# A nanobody against a WYL domain-containing protein

The starting design is a 121-residue nanobody that sits against its target, a WYL domain-containing protein, mainly through CDR3, with support from CDR1 and CDR2. All structures and outcomes here are computed, not measured in an assay.

Target: MYQKFVQAINQKKLVLLKFDSYEKGVISRTCVPFDFGPSRKYKDGQDRYHFYDLDSPSSNHNLSILPSQIIDIKILDKSFEPKNYVTWNPIRWFLKRDWGAYS

Starting design: QVQLQESGGGLVQPGGSLRLSCAASGRTLSDYKVSWFRQAPGKEREFVAVAGLSSDSAFYADSVQGRFTVSRDDAKNTVYLQMNSLKPEDTAVYYCAISDISRPVKRPDYWGQGTQVTVSS

Numbering is sequential along each chain, not by an antibody scheme. Binder Lys33 forms a salt bridge with target Asp55, and binder Val105 shares a backbone hydrogen bond with target Leu54. Every substitution is in the binder, and each variant is compared with the baseline, the best design so far.

## CDR3 and the CDR2 edge

Ile101 contacts target Leu14 and Lys78, Arg103 grazes target Leu54, and Val105 meets target Leu54 and Asp55. Does p.Ile101Ser/p.Arg103Ser/p.Val105Ile send binding up, down, or leave it flat?

Prediction: Down. The variant has no reliable placement. Serine may give up useful nonpolar contact at 101, although no substitution is isolated.

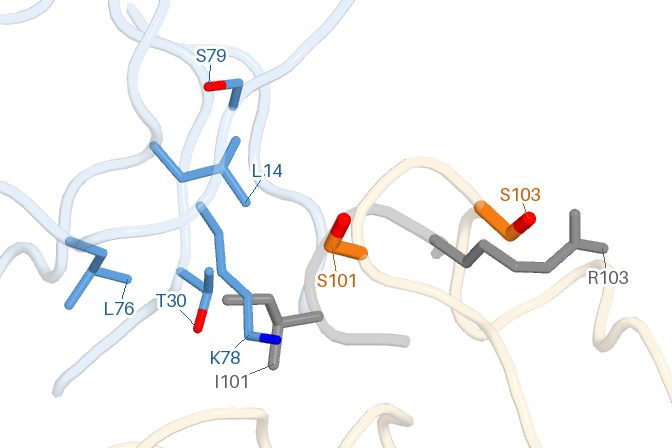
p.Ile101Ser/p.Arg103Ser near target Leu14 and Lys78, with old side chains gray, new ones orange and target residues blue. These views use one predicted model apiece and draw its polar contacts as dashes; the discussion ignores those that don't recur across predictions.

Ser102 hydrogen-bonds through its backbone to target Tyr85. Would p.Ser102Tyr likely compromise the binder's hold?

Prediction: Yes, it likely would. The binding position becomes uncertain, perhaps because the starting interface cannot readily accommodate the ring.

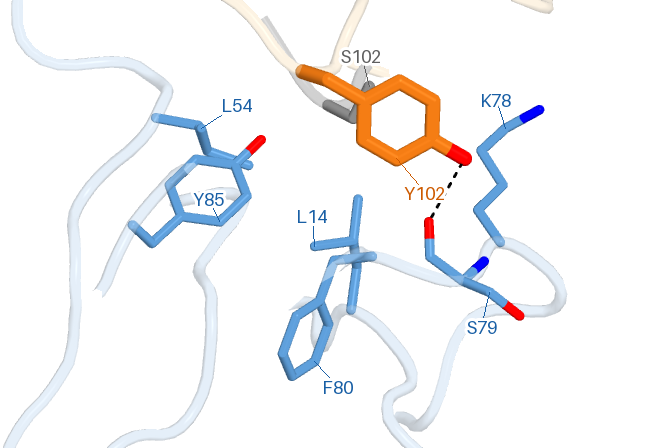
p.Ser102Tyr near target Leu14, Phe80 and Tyr85.

Ser57 brushes target Leu16 and Ser28, while Arg103 and Val105 meet target Leu54. Would p.Ser57Glu/p.Arg103Ser/p.Val105Pro bind less well than the baseline?

Prediction: Yes, less well. No dependable complex emerges. Proline lacks an amide hydrogen and could disrupt the backbone pairing at 105.

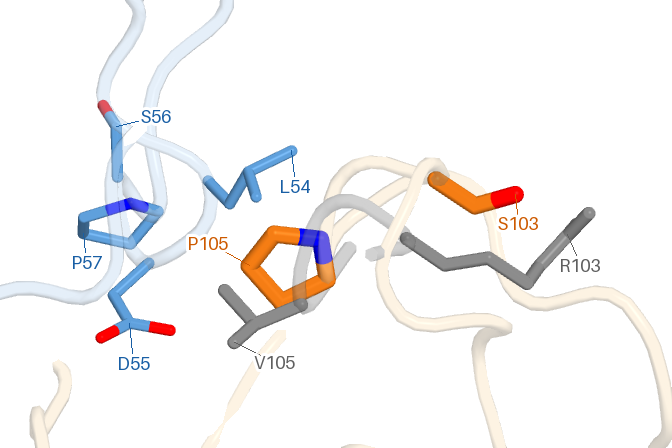
p.Arg103Ser/p.Val105Pro near target Leu54 and Asp55.

Ser57 has only light contact with target Leu16 and Ser28. Is it correct that p.Ser57Leu outperforms the baseline?

Prediction: No, it underperforms. Its placement is unresolved, and the faint original contacts do not explain the loss.

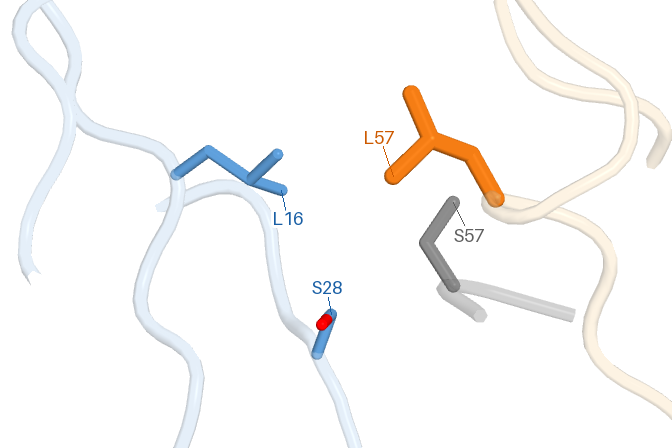
p.Ser57Leu beside target Leu16 and Ser28.

Asp56 forms a salt bridge with target Lys18 and hydrogen-bonds to target Ser28. Ser102 bonds to target Tyr85, and Lys106 rests against target Pro57 and Ser58. Suppose p.Asp56Gly/p.Ser102Tyr/p.Lys106Ser were present: would this be a poorer binder?

Prediction: No, a better one, and it becomes the baseline. Tyr102 keeps the backbone bond, lies against target Leu14, Lys78, Ser79 and Phe80, and hydrogen-bonds to the Ser79 backbone. Ser106 keeps its neighbours and bonds to target His61. Binder Ile101 gains target Thr30, and binder Arg107 bonds to target Tyr52.

Meanwhile Gly56 makes no lasting contact, binder Asp100 loses its salt bridge to target Lys78, and binder Pro104 leaves target Leu54. Since tyrosine alone is unfavorable, its companions may let the binder shift to seat the ring.

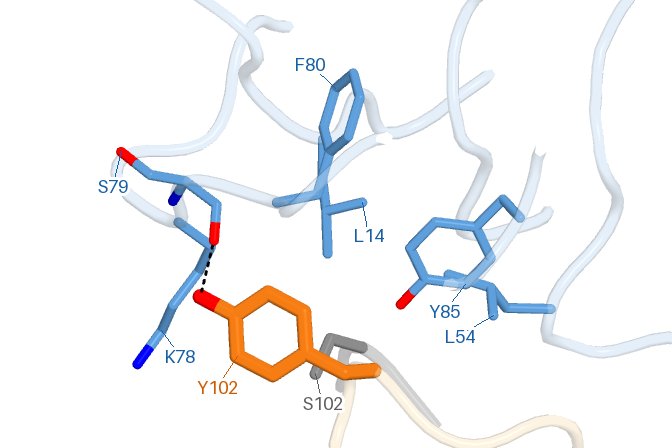
p.Ser102Tyr among target Leu14, Lys78, Ser79 and Phe80.

## CDR3 around position 102

Ile101 and Tyr102 share target Leu14 and Lys78, and Val105 pairs with target Leu54. Does p.Ile101Leu/p.Tyr102Arg/p.Val105His improve binding, or is it a liability?

Prediction: It is a major liability. No clear binding mode remains. Arginine near target Lys78 may be repelled, and histidine may crowd the backbone pairing.

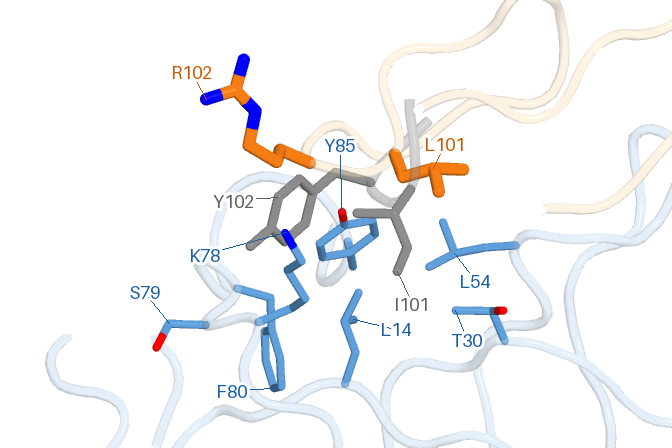
p.Ile101Leu/p.Tyr102Arg overlaid on the baseline pose, near target Leu14 and Lys78.

Ile101 and Tyr102 cover target Leu14, while Pro104 touches target His61. Is binding up, down, or flat with p.Ile101Pro/p.Tyr102Ser/p.Pro104Ser?

Prediction: Far down. The complex is poorly defined. Moving a proline plausibly reshapes the loop just as the aromatic contact disappears.

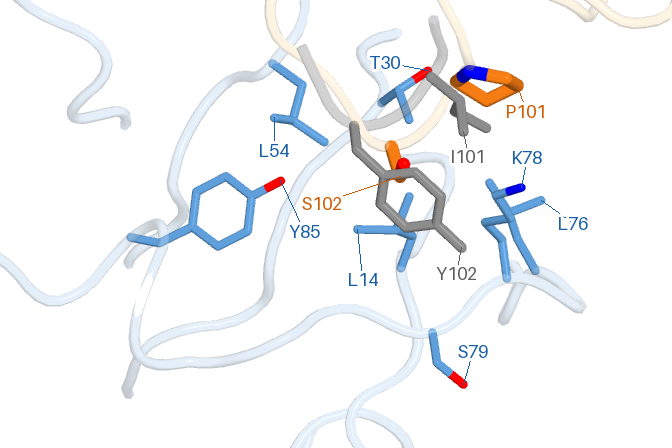
p.Ile101Pro/p.Tyr102Ser near target Leu14, Thr30 and Tyr85.

Tyr102 spans target Leu14, Lys78, Ser79 and Phe80. Would p.Tyr102Ser alone likely loosen the hold?

Prediction: Yes, it likely would. The binder cannot be placed reliably. This reversion isolates tyrosine's value in the present background, probably because serine cannot reach across that patch.

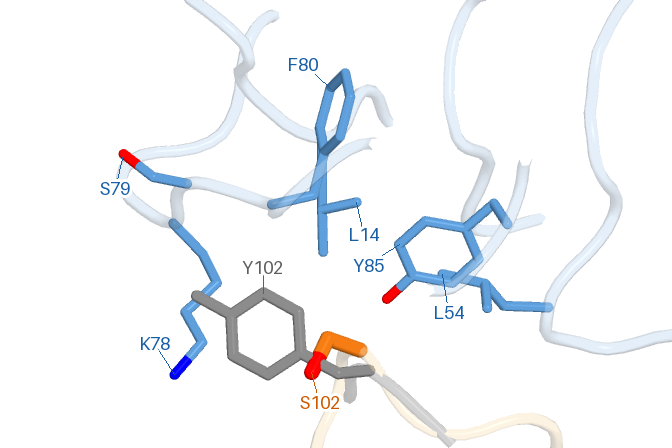
p.Tyr102Ser near target Leu14, Ser79 and Phe80.

Tyr102, Val105 and Arg107 hydrogen-bond to target Ser79, Leu54 and Tyr52, respectively. Would p.Tyr102Val/p.Val105Ser/p.Arg107Ile bind less well than the baseline?

Prediction: Yes, much less well. Its contacts are uncertain. Valine and isoleucine cannot form side-chain hydrogen bonds, which may contribute.

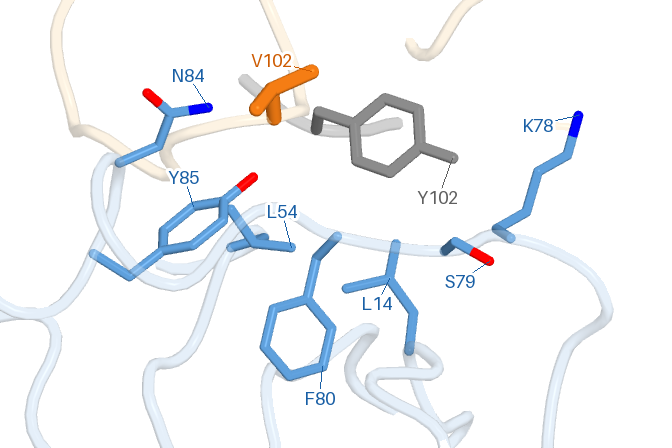
p.Tyr102Val overlaid on the baseline pose, near target Phe80 and Tyr85.

## CDR2 and CDR3 along the target's loops

Ser55 has no stable contact, Phe59 lies against target Asp55 and Pro57, and Arg103 skims target Leu54. Is it correct that p.Ser55Pro/p.Phe59Met/p.Arg103Gln outperforms the baseline?

Prediction: Yes, it does, and all three substitutions carry forward. Pro55 remains out of steady contact, Met59 touches target Asp55, and Gln103 still skims target Leu54. These contacts do not explain the gain, though proline might steady CDR2.

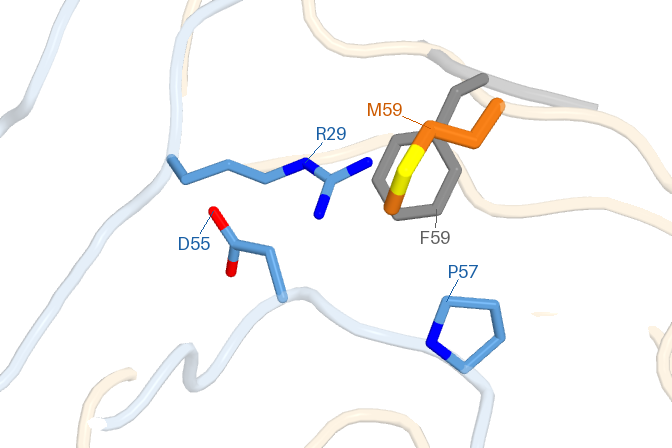
p.Phe59Met near target Arg29, Asp55 and Pro57.

Ile101 and Tyr102 adjoin target Leu14 and Lys78, and Ser106 bonds to target His61. Suppose p.Ile101Lys/p.Tyr102Thr/p.Ser106Glu were present: would the binder be poorer?

Prediction: Yes, far poorer. No trustworthy arrangement appears. Positive charge beside target Lys78 may compound the loss of the ring.

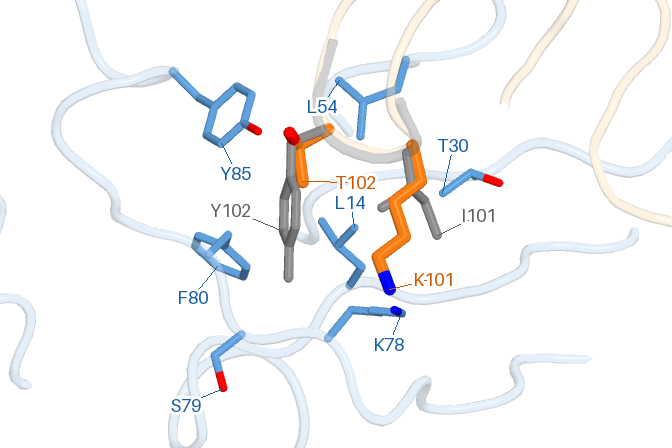
p.Ile101Lys/p.Tyr102Thr overlaid on the baseline pose, near target Leu14 and Lys78.

Ile101 touches target Leu14, Thr30 and Lys78, Val105 lies against target Asp55 and Pro57, and Ser106 bonds to target His61. Is p.Ile101Met/p.Val105Ile/p.Ser106Gly an improvement or a liability?

Prediction: A severe liability. Placement is uncertain even with Tyr102 retained. Glycine removes the hydroxyl at 106, and the other replacements may fit poorly despite being nonpolar.

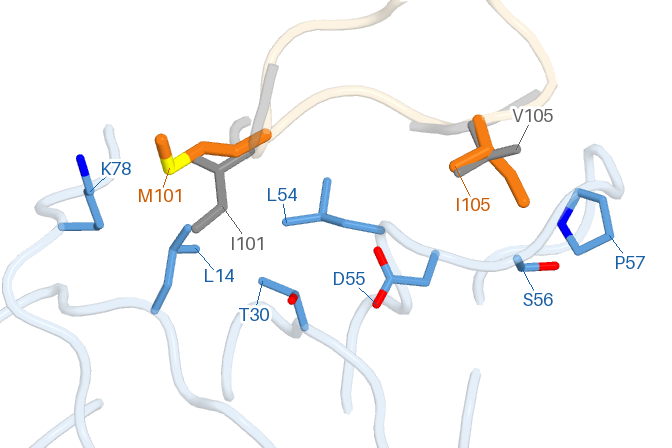
p.Ile101Met/p.Val105Ile overlaid on the baseline pose, near target Leu14 and Asp55.

Tyr102 reaches target Phe80, Pro104 nestles against target Tyr52, Leu54 and His61, and Val105 pairs with target Leu54. Up, down, or flat: how does p.Tyr102Gly/p.Pro104Asn/p.Val105Phe affect binding?

Prediction: Sharply down. The interface is unresolved, possibly reflecting a looser loop and excess bulk at 105.

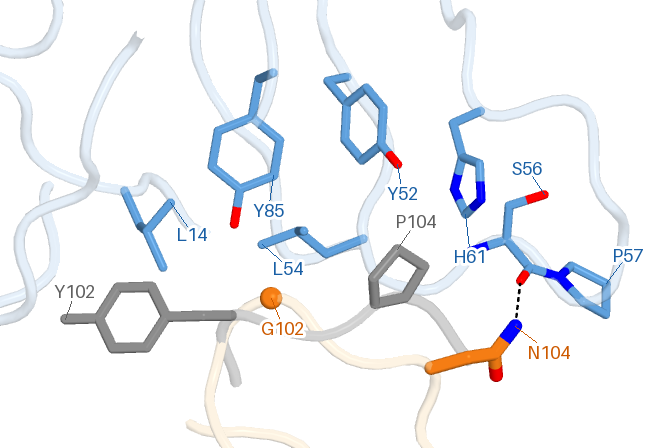
p.Tyr102Gly/p.Pro104Asn near target Tyr52, His61 and Tyr85.

Gly52 makes no consistent contact with the target. Would p.Gly52Val likely compromise the hold?

Prediction: Unlikely; the hold probably tightens, and this variant becomes the baseline. Val52 now touches target Asp55, suggesting that its side chain fills space glycine leaves empty.

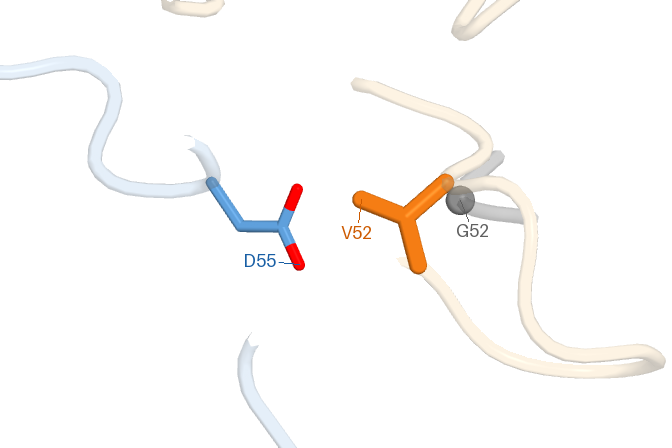
p.Gly52Val beside target Asp55.

## The central stretch of CDR3

Ile101 and Tyr102 meet target Leu14 and Lys78, and Pro104 meets target Tyr52, Leu54 and His61. Would p.Ile101Val/p.Tyr102Ser/p.Pro104Leu bind less well than the baseline?

Prediction: Yes, far less well. No convincing complex forms. Smaller side chains at 101 and 102 probably cover less surface, while leucine removes proline's constraint.

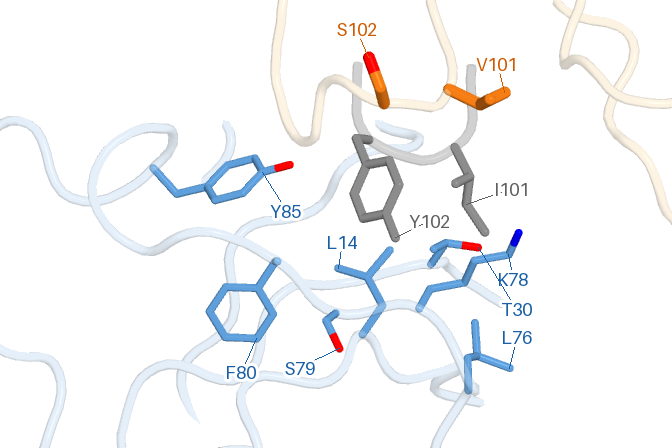
p.Ile101Val/p.Tyr102Ser overlaid on the baseline pose, near target Leu14 and Phe80.

Val105 pairs with target Leu54 and touches target Asp55 and Pro57. Is it correct that p.Val105Leu outperforms the baseline?

Prediction: No, it underperforms by a wide margin. Leu105 keeps those contacts and adds target Ser56, but binder Val52 loses target Asp55. The longer side chain may nudge this target loop away from CDR2.

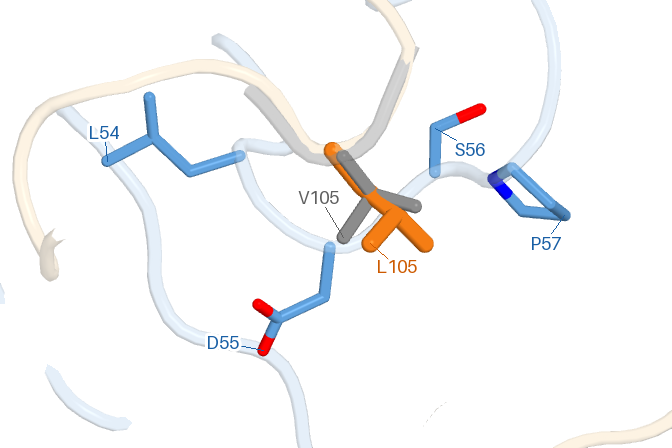
p.Val105Leu beside target Leu54, Asp55, Ser56 and Pro57.

Pro104 and Arg107 both contact target Tyr52, and Val105 rests on target Asp55 and Pro57. Suppose p.Pro104Ile/p.Val105Ala/p.Arg107Gly were present: would binding be poorer?

Prediction: Yes, much poorer. The binder has no well-defined position. Lost loop rigidity, reduced packing and the missing arginine hydrogen bond could all contribute.

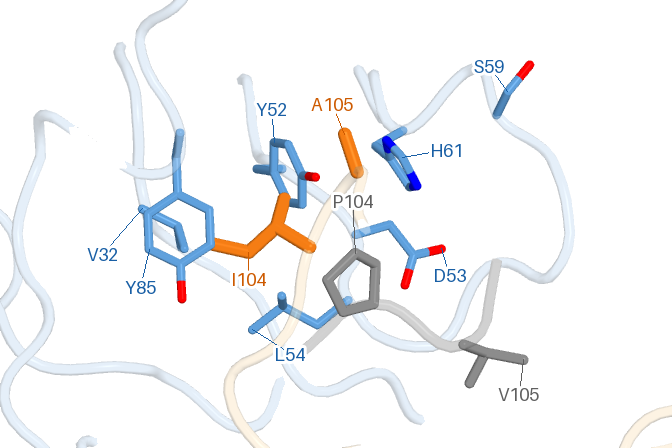
p.Pro104Ile/p.Val105Ala overlaid on the baseline pose, near target Tyr52, Leu54 and His61.

## The whole interface

The best design carries p.Gly52Val/p.Ser55Pro/p.Asp56Gly/p.Phe59Met/p.Ser102Tyr/p.Arg103Gln/p.Lys106Ser. It is predicted to bind far better than the start, with a confidently modelled interface.

Final design: QVQLQESGGGLVQPGGSLRLSCAASGRTLSDYKVSWFRQAPGKEREFVAVAVLSPGSAMYADSVQGRFTVSRDDAKNTVYLQMNSLKPEDTAVYYCAISDIYQPVSRPDYWGQGTQVTVSS

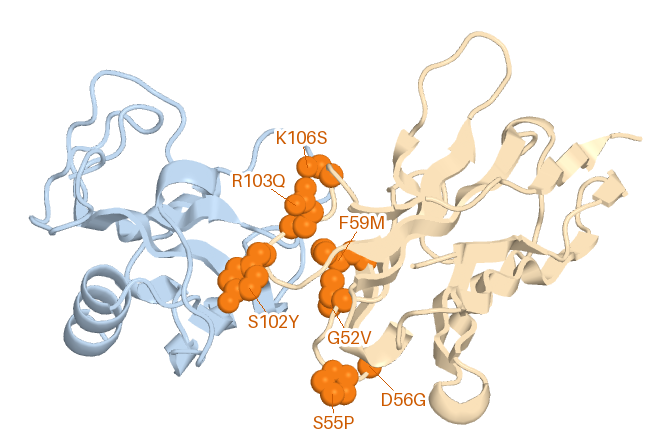
The final complex, with the target pale blue, the binder pale orange and side chains that differ from the start as orange spheres.

The predictions favor a CDR3 that covers two target patches. On one, nonpolar Ile101 and aromatic Tyr102 lie over target Leu14 and Lys78, with tyrosine's benefit seen only alongside Gly56 and Ser106. On the other, rigid Pro104 and compact Val105 fit against target Leu54 and its neighbours, while small, polar Ser106 and long Arg107 hydrogen-bond to target His61 and Tyr52. Around target Asp55, the favored design supplies a positive charge from Lys33 and nonpolar contact from Val52 and Met59.

The predictions disfavor removing the seated tyrosine, lengthening Val105 to leucine, and, in the starting background, leucine at binder position 57. Every variant altering Ile101, Pro104 or Arg107 also fares worse, but always with other substitutions present, so their individual importance remains an inference.